# Edits to a minibinder against *Dermatophilus congolensis* NAD(+) diphosphatase

The target was NAD(+) diphosphatase from *Dermatophilus congolensis*, and the binder was a 90-residue minibinder.

Target sequence: LVNWHERSGFCCRCGAPTRVVSAGWVRVCLVEGVEFFPRTDPAVIVAVTDVRERLLLARNVGWEVGRRSLLAGFVDAGEGASDAVVREVAEEVGVQVRDVVFVADQPWPFPGSLMLGFEAKAVGVGLCLDAAEIVQAQWYSREELRVAVGSGEVQLPGRLSIARRLIERWYGGPLVGVGEVSV

Starting design: MKYYKGKLDKANKYILMFVDSYLDMYSELTDEEDLKELAYDLMAHVLFFFKHYKGLEIESELYKDEDGRYYVEVEWEYNGNEIEFIYYFN

Predicted structure:
Amino acid sequence: LVNWHERSGFCCRCGAPTRVVSAGWVRVCLVEGVEFFPRTDPAVIVAVTDVRERLLLARNVGWEVGRRSLLAGFVDAGEGASDAVVREVAEEVGVQVRDVVFVADQPWPFPGSLMLGFEAKAVGVGLCLDAAEIVQAQWYSREELRVAVGSGEVQLPGRLSIARRLIERWYGGPLVGVGEVSV
Amino acid sequence: MKYYKGKLDKANKYILMFVDSYLDMYSELTDEEDLKELAYDLMAHVLFFFKHYKGLEIESELYKDEDGRYYVEVEWEYNGNEIEFIYYFN
């Protein structure tokens, strides 16, 4: 865990007492009144489908070769979340979307922050990747994804994640990966 | 139980707080395969949330000790500091 100073109830900068707020992971210096908050910007995550009902999945920079998930990004200051979906998809993979619909949310581990889950329809299917963020992207039919997940070629996010929930919502049921039902 | 090693500048403290809080959201998880996926999901979320932290390198893996307790070991390097964080599940 964190070091002794962060658990002791005393400010690590001035030594004054602190009190625990926001579920015990934020310390407030009672003398300085400063909250040590992590970043709390909202994020969006989006299941993009094309006219053939294929789902867009991507592998981000730094991920293992078989890992795939939905596109995600932070909401800019002064930007609506649906607009952030449109912007992020266009920036990361060069796809224009319409019919952006909010589906679900998931809290981030910091207070006051959310990941907002959306669905959207692609206008076209041509991909132009932002190599700084995305190293691979592919449209999957339900059958293609089922096979790729079942063989281990594709590993999806953990079954408790909002990304997995959105993918399985599109699929129409659970997707079973190699390690998830092993004997 | 959880603990860390390494020098924390402000940026690495934020990474540590994210990692700690993320794992706490799943502190009651007991299934080995779910825990393996959690360890990987954690790494993926750190890379996403901290995508502007250029040069951040992170590994996260599930282990089981001799008493049968599962723990996740998270190791990262950023701003010239190496951090190791160990988080036990019960």

The site on the target consisted largely of loops, with a few strand and helix residues. It offered nonpolar surface at Trp63, Phe74, Trp108, Pro109 and Phe110, and charges at Glu64, Arg67, Glu133 and Arg159. The starting binder met it mainly through helices 1 and 2.

All structures and binding outcomes here were predicted in silico, not measured. Each variant was made from the best design so far, the incumbent, and compared with it.

## 1. p.Phe85Tyr

The p.Phe85Tyr variant's predicted engagement with the target remained steady. Neither ring made a lasting target contact from strand 4, so the added hydroxyl had no evident partner there. The pose shifted and binder Tyr14 reached target Phe36, but the edit was not kept.

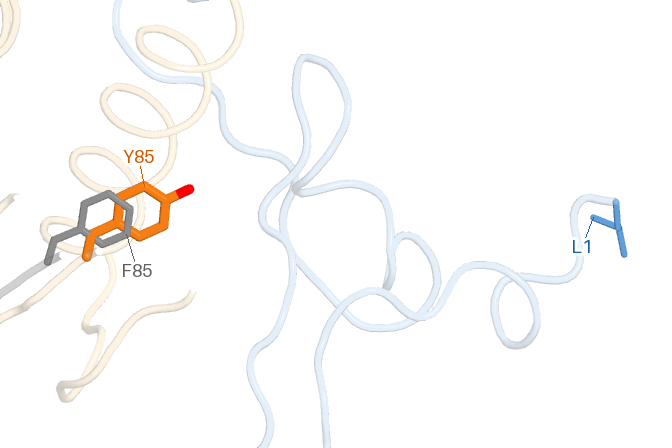
Close-up of p.Phe85Tyr, with the old side chain gray, the new one orange and target Leu1 blue. These views use one predicted model apiece and draw its polar contacts as dashes; the description keeps to bonds found in a majority of the models.

## 2. p.Ala44Leu

The computed verdict on p.Ala44Leu was neutral for binding. Leucine lay against target Trp63 from helix 2, as alanine had, and its extra bulk found no new partner. In the shifted pose, binder Glu37 traded a salt bridge with target Arg67 for a hydrogen bond to the target's Arg159 backbone. Ala44 stayed.

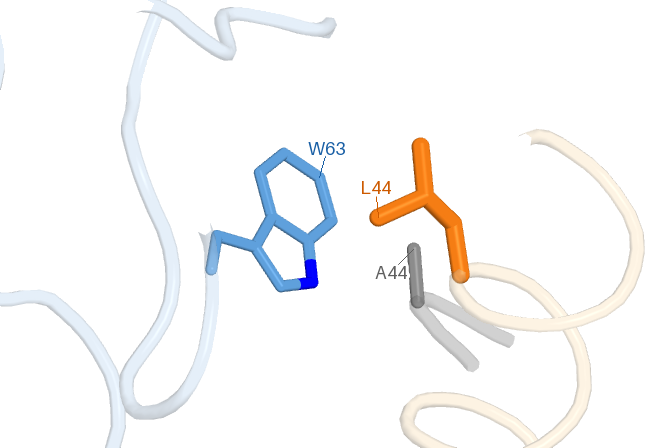
The p.Ala44Leu edit with target Trp63.

## 3. p.Met25Phe

Honestly, p.Met25Phe looked like a step backward in the prediction. Binder Met25, in helix 1, had rested on target Trp108 and Pro109, and the variant could not be placed reliably. A rigid ring may have fitted that loop less readily than flexible methionine. The incumbent stood.

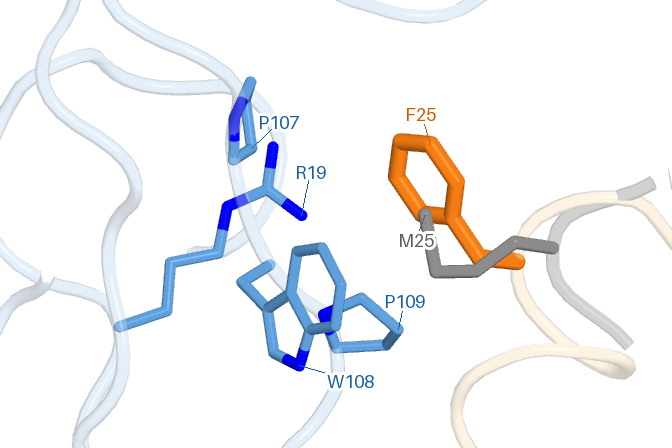
The p.Met25Phe edit with target Arg19, Pro107, Trp108 and Pro109.

## 4. p.Met17Asn and p.Asp41Tyr

The variant with p.Met17Asn and p.Asp41Tyr looked like a worse predicted binder than the incumbent and was dropped. Binder Met17 in helix 1 had touched target Trp25 and Pro38, while binder Asp41 in helix 2 had hydrogen-bonded to the target's Gly158 backbone. No dependable pose emerged. Lost nonpolar contact, a lost hydrogen bond or both could have been responsible.

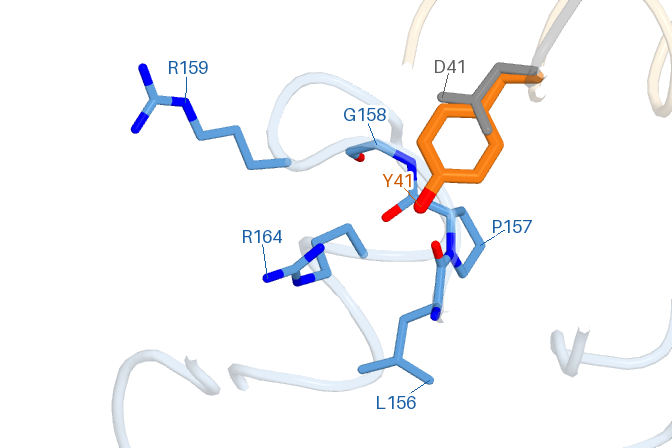
The p.Asp41Tyr edit laid onto the earlier design's pose, with target Leu156 to Arg159 and Arg164.

## 5. p.Leu16Ile and p.Tyr26Trp

Once p.Leu16Ile and p.Tyr26Trp were introduced, modelled binding became neither tighter nor weaker. In binder helix 1, Ile16 reached target Trp4 where leucine had lacked a regular partner, and Trp26 took over tyrosine's contact with target Leu160. The pose moved, adding contact between binder Met17 and target Phe37. The extra nonpolar contacts brought no evident benefit, and neither edit was kept.

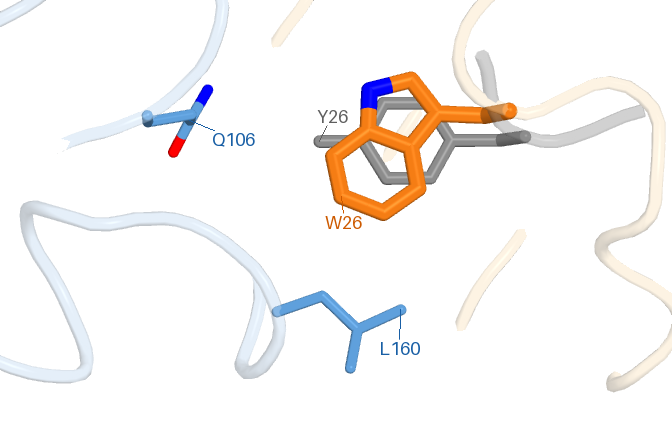
The p.Tyr26Trp edit with target Gln106 and Leu160.

## 6. p.Tyr4Leu

The p.Tyr4Leu variant's predicted engagement with the target intensified, and it became the incumbent. Neither the tyrosine nor the smaller leucine touched the target consistently from strand 1. The pose shifted, but the contacts did not explain the gain.

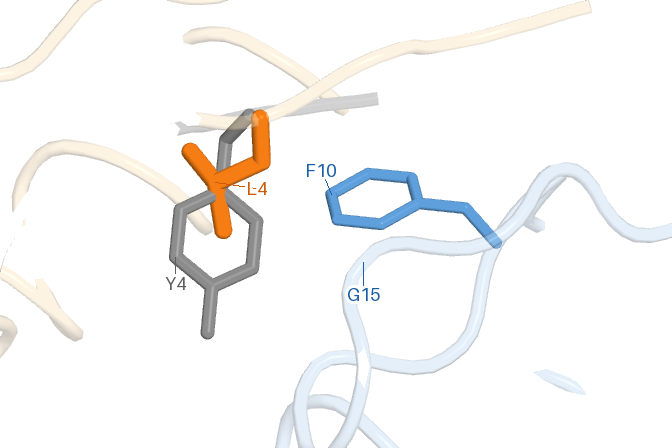
The p.Tyr4Leu edit with target Phe10 and Gly15, the old binder laid onto the new pose.

## 7. p.Glu37Trp

The computed verdict on p.Glu37Trp was strongly destabilizing for binding. In the incumbent, Glu37 of helix 2 lay against target Gly158 and Arg159, forming a salt bridge with that arginine and a hydrogen bond to its backbone. The variant gave no trustworthy pose. Tryptophan removed a like charge near target Glu180, but the lost carboxylate interactions or the added bulk probably outweighed any relief. Glu37 stayed.

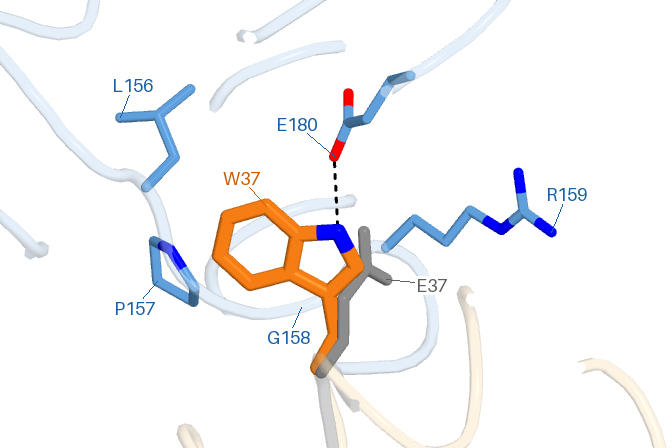
The p.Glu37Trp edit with target Leu156 to Arg159 and Glu180.

## 8. p.Leu47Lys

The p.Leu47Lys variant looked like neither a better nor a worse predicted binder than the incumbent. Leucine in helix 2 had leaned on target Gly62, whereas lysine only grazed Gly62 and Trp63. As the pose shifted, binder Asp34 also lost its salt bridge with target Arg159. Neither original contact seemed essential, and the edit was set aside.

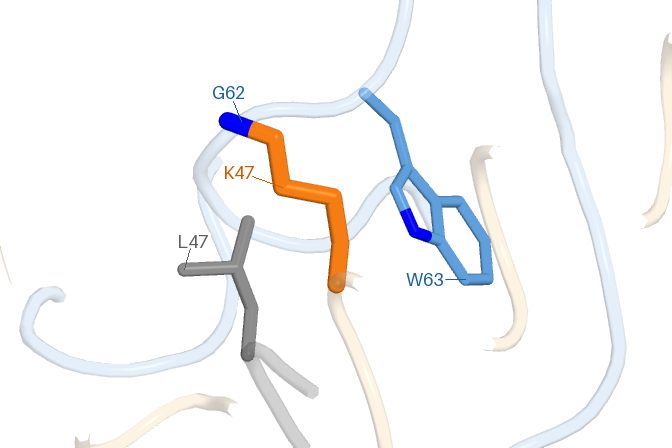
The p.Leu47Lys edit with target Gly62 and Trp63.

## 9. p.Tyr40Arg

Once p.Tyr40Arg was introduced, the design became a tighter binder in the model. Tyrosine in helix 2 had only brushed target Glu64, Arg67 and Gln155, while arginine formed a salt bridge with Glu64. The pose also shifted: binder Lys2 made a backbone-to-backbone hydrogen bond with target Val28, and binder Tyr3 and Leu4 met target Arg27 and Trp4, respectively. The charge pairing plausibly helped, as the distant contacts may have. Arg40 joined Leu4 in the incumbent.

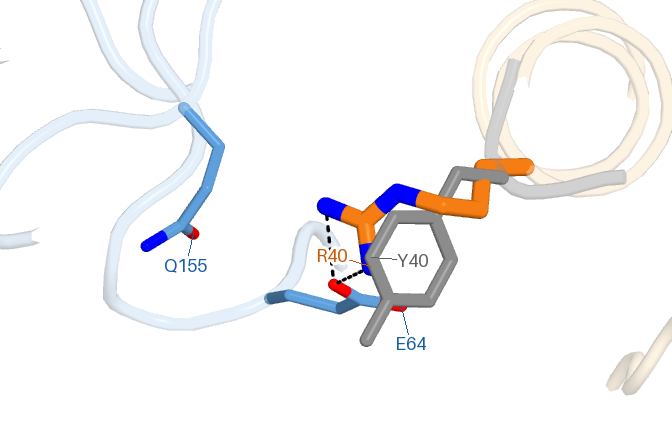
The p.Tyr40Arg edit with target Glu64 and Gln155.

## 10. p.Asp41Tyr

With p.Asp41Tyr alone, predicted engagement faded sharply. Binder Asp41 had formed a salt bridge with target Arg67, touched target Pro157 and hydrogen-bonded to the adjacent Gly158 backbone. The variant had no convincing placement and was dropped. A large neutral ring probably could not replace a short acid that served both a charge and a backbone partner.

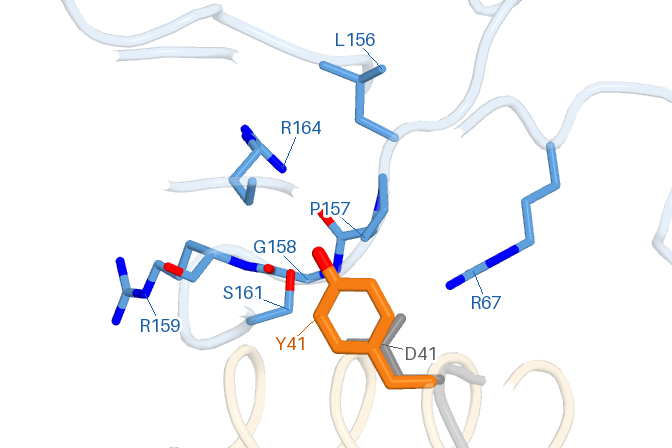
The p.Asp41Tyr edit laid onto the earlier design's pose, with target residues including Arg67, Pro157 and Gly158.

## 11. p.Asp41Gly and p.Phe49Asn

The computed verdict on p.Asp41Gly with p.Phe49Asn was strongly destabilizing for binding. Glycine removed the carboxylate that had engaged target Arg67 and Gly158. Further along helix 2, asparagine replaced a ring that had contacted target Thr40, Phe74 and Trp108. The pose was uncertain, and the loss could not be assigned to either edit alone. The incumbent stood.

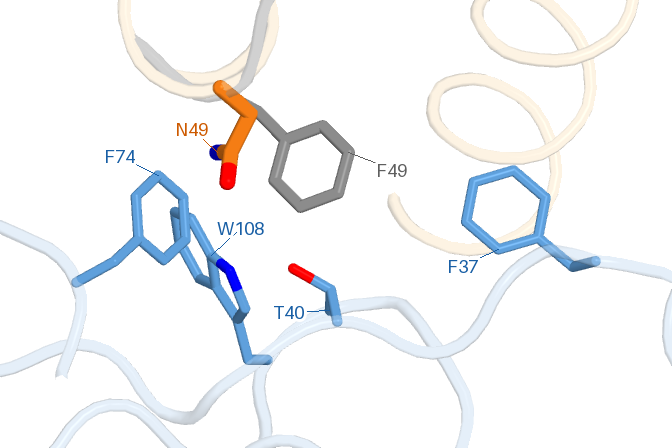
The p.Phe49Asn edit laid onto the earlier design's pose, with target Phe37, Thr40, Phe74 and Trp108.

## 12. p.Phe48His and p.Phe49Gln

Honestly, p.Phe48His with p.Phe49Gln looked like a long step backward in the prediction. Binder Phe48, in helix 2, had nestled against target Ala43, Ala72, Gly73, Phe74 and Trp108, sharing those aromatic partners with binder Phe49. No reliable pose was obtained. The smaller, more polar histidine may have suited this nonpolar patch poorly, although the paired edits left that unproven. Both were discarded.

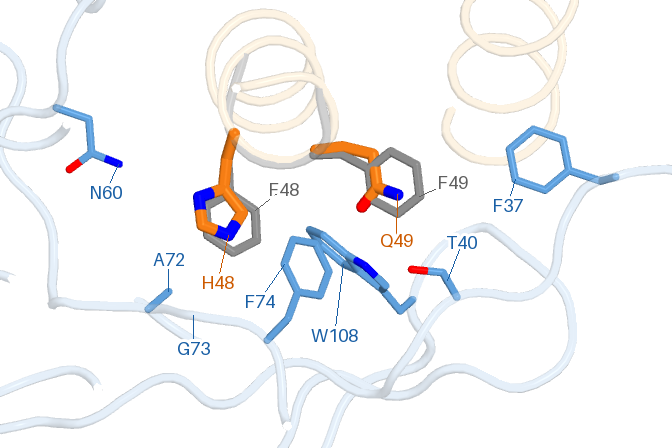
The p.Phe48His and p.Phe49Gln edits laid onto the earlier design's pose, with target residues including Ala72, Gly73, Phe74 and Trp108.

## 13. p.Met17Glu

The p.Met17Glu variant looked like a far worse predicted binder than the incumbent. Methionine in helix 1 had contacted target Gly33, Phe37 and Phe110. Of these, glutamate kept only Phe110, and it sat near target Glu6. The shifted pose also lost the contacts of binder Lys2, Tyr3 and Leu4. Charge repulsion and reduced nonpolar contact were plausible causes, and Met17 stayed.

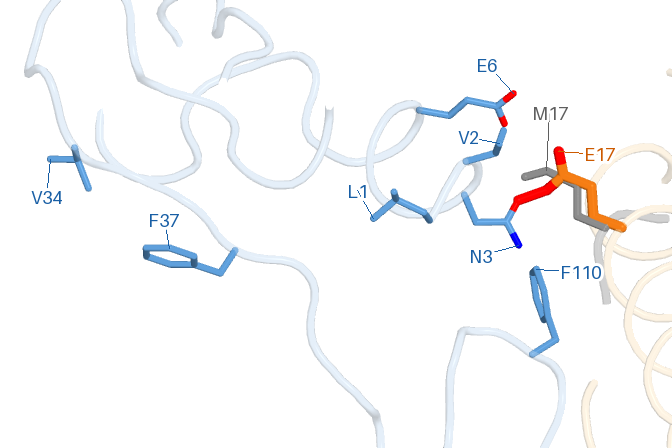
The p.Met17Glu edit with target residues including Glu6, Phe37 and Phe110.

## 14. p.Ser21Leu and p.Met43Asn

Once p.Ser21Leu and p.Met43Asn were introduced, expected binding was neither tighter nor weaker. Leucine in helix 1 kept serine's contact with target Pro109 and added Phe110. In helix 2, methionine had skimmed target Glu64, and asparagine found no lasting partner. The pose moved, releasing binder Lys2, Tyr3 and Leu4 from their target contacts. Gains and losses may have cancelled or simply been small, and neither edit was kept.

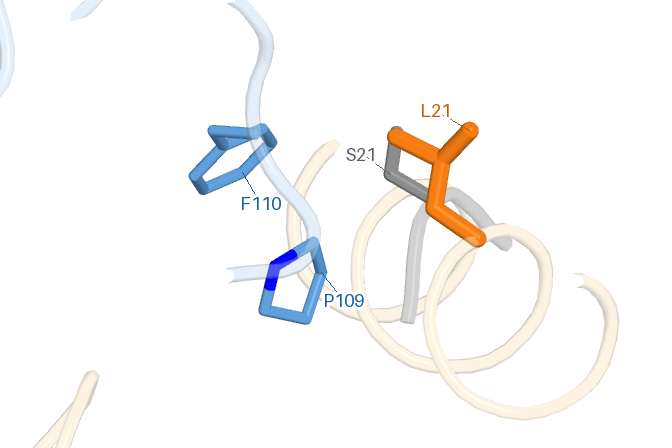
The p.Ser21Leu edit with target Pro109 and Phe110.

## 15. p.His45Ala and p.Phe49Gln

With p.His45Ala and p.Phe49Gln, predicted engagement intensified greatly. The positions lay a turn apart on binder helix 2. Alanine kept histidine's contact with target Trp108. Glutamine gave up phenylalanine's contact with target Thr40, stayed against Phe74 and hydrogen-bonded to Trp108. The gain came even though the shifted pose lost the contacts of binder Lys2, Tyr3 and Leu4.

Less bulk may have let the helix settle around the tryptophan while the amide supplied a polar partner. Neither edit was tried alone, however, and Gln49 had fared badly alongside p.Phe48His, so the credit belonged to the pair. Both were carried into the new incumbent.

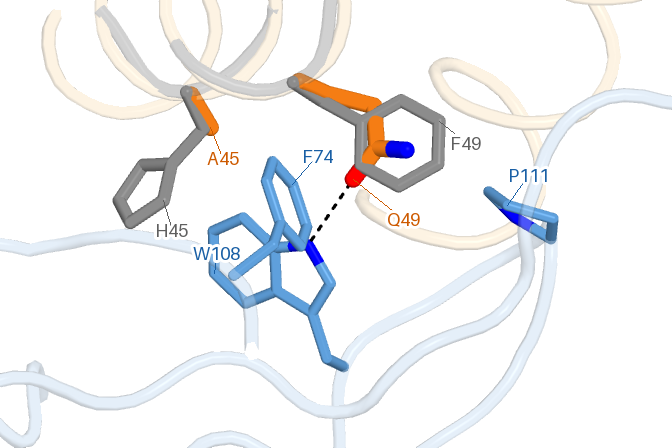
The p.His45Ala and p.Phe49Gln edits with target Phe74, Trp108 and Pro111, the old binder laid onto the new pose.

## 16. p.His52Glu

The computed verdict on p.His52Glu was strongly destabilizing for binding. Binder His52 sat in a loop without a persistent target contact, and the variant could not be positioned with confidence. The contacts offered no explanation, and His52 stayed.

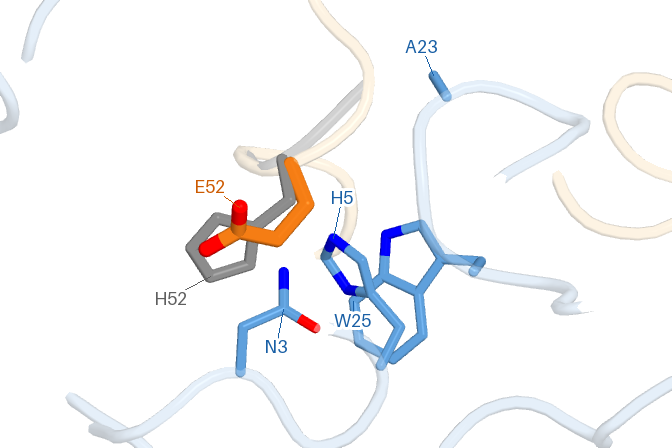
The p.His52Glu edit laid onto the earlier design's pose, with target Asn3, His5, Ala23 and Trp25.

## 17. p.Phe18Ile

Honestly, p.Phe18Ile looked like a large step backward in the model. Phenylalanine in helix 1 had pressed against target Trp108 and Pro109, whereas isoleucine touched Phe110 instead. In the altered pose, binder Gln49 lost target Phe74. A flat aromatic face probably matched the tryptophan and proline rings better than a branched aliphatic chain did. The incumbent stood.

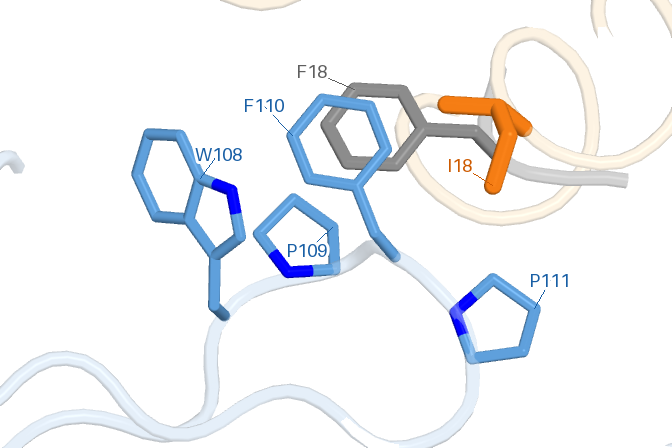
The p.Phe18Ile edit with target Trp108, Pro109, Phe110 and Pro111.

## 18. p.Leu47Ile

The p.Leu47Ile variant looked like neither a better nor a worse predicted binder than the incumbent. Both isomers lay against target Gly62 and Trp63 from helix 2, consistent with their similar size and chemistry. A shift in pose brought binder Lys5 and Glu84 onto target Trp25 without evident benefit, and the edit was not kept.

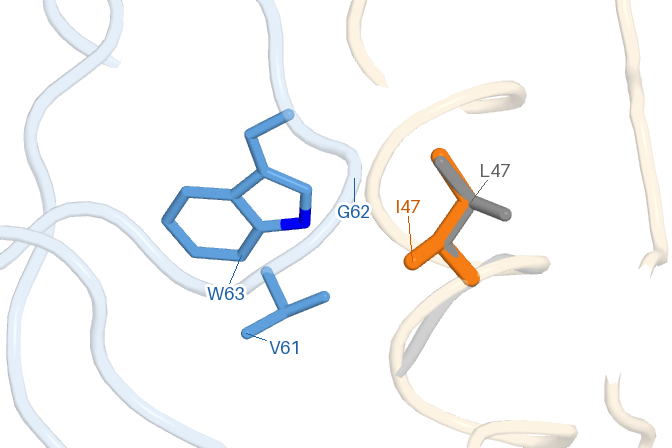
The p.Leu47Ile edit with target Val61, Gly62 and Trp63, the old binder laid onto the new pose.

## The final design

The best design overall was variant 15, carrying p.Tyr4Leu, p.Tyr40Arg, p.His45Ala and p.Phe49Gln. Its predicted binding was far better than that of the start, and its interface was modelled with confidence.

Final sequence: MKYLKGKLDKANKYILMFVDSYLDMYSELTDEEDLKELARDLMAAVLFQFKHYKGLEIESELYKDEDGRYYVEVEWEYNGNEIEFIYYFN

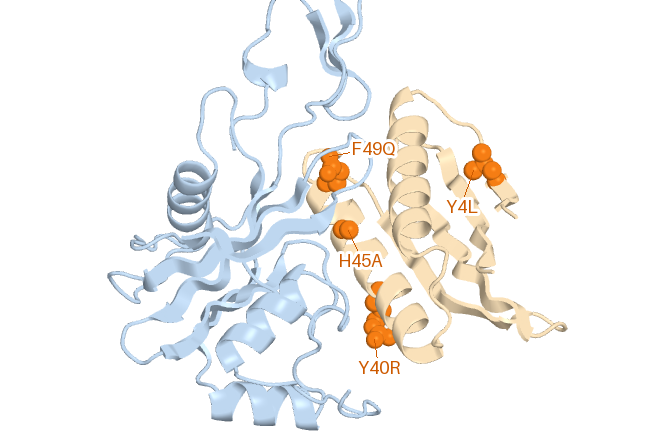
The whole final complex, with the target pale blue, the binder pale orange and side chains that differ from the start as orange spheres.

## What this target wants from a binder

The predictions favored nonpolar contact around target Phe74 and the Trp108 to Phe110 loop. On binder helix 1, that meant an aromatic ring at position 18 and flexible methionines at 17 and 25. On helix 2, it meant Phe48 against the target strand from Ala72 to Phe74, together with a small Ala45 and a hydrogen-bonding Gln49, though these positions were only edited in pairs.

They also favored acids at binder positions 37 and 41, which engaged the target backbone at Gly158 and Arg159 and, through binder Asp41, target Arg67. Binder Leu4 and Arg40 each improved predicted binding, but neither held a steady target contact in the final complex, so their roles there remained uncertain.

Binder positions 16, 21, 26, 43, 44, 47 and 85 tolerated the edits tried without gaining from them. The predictions argued against bulky rings at binder positions 25, 37 and 41, glutamate at 17 or 52, isoleucine at 18, and making 48 and 49 polar together.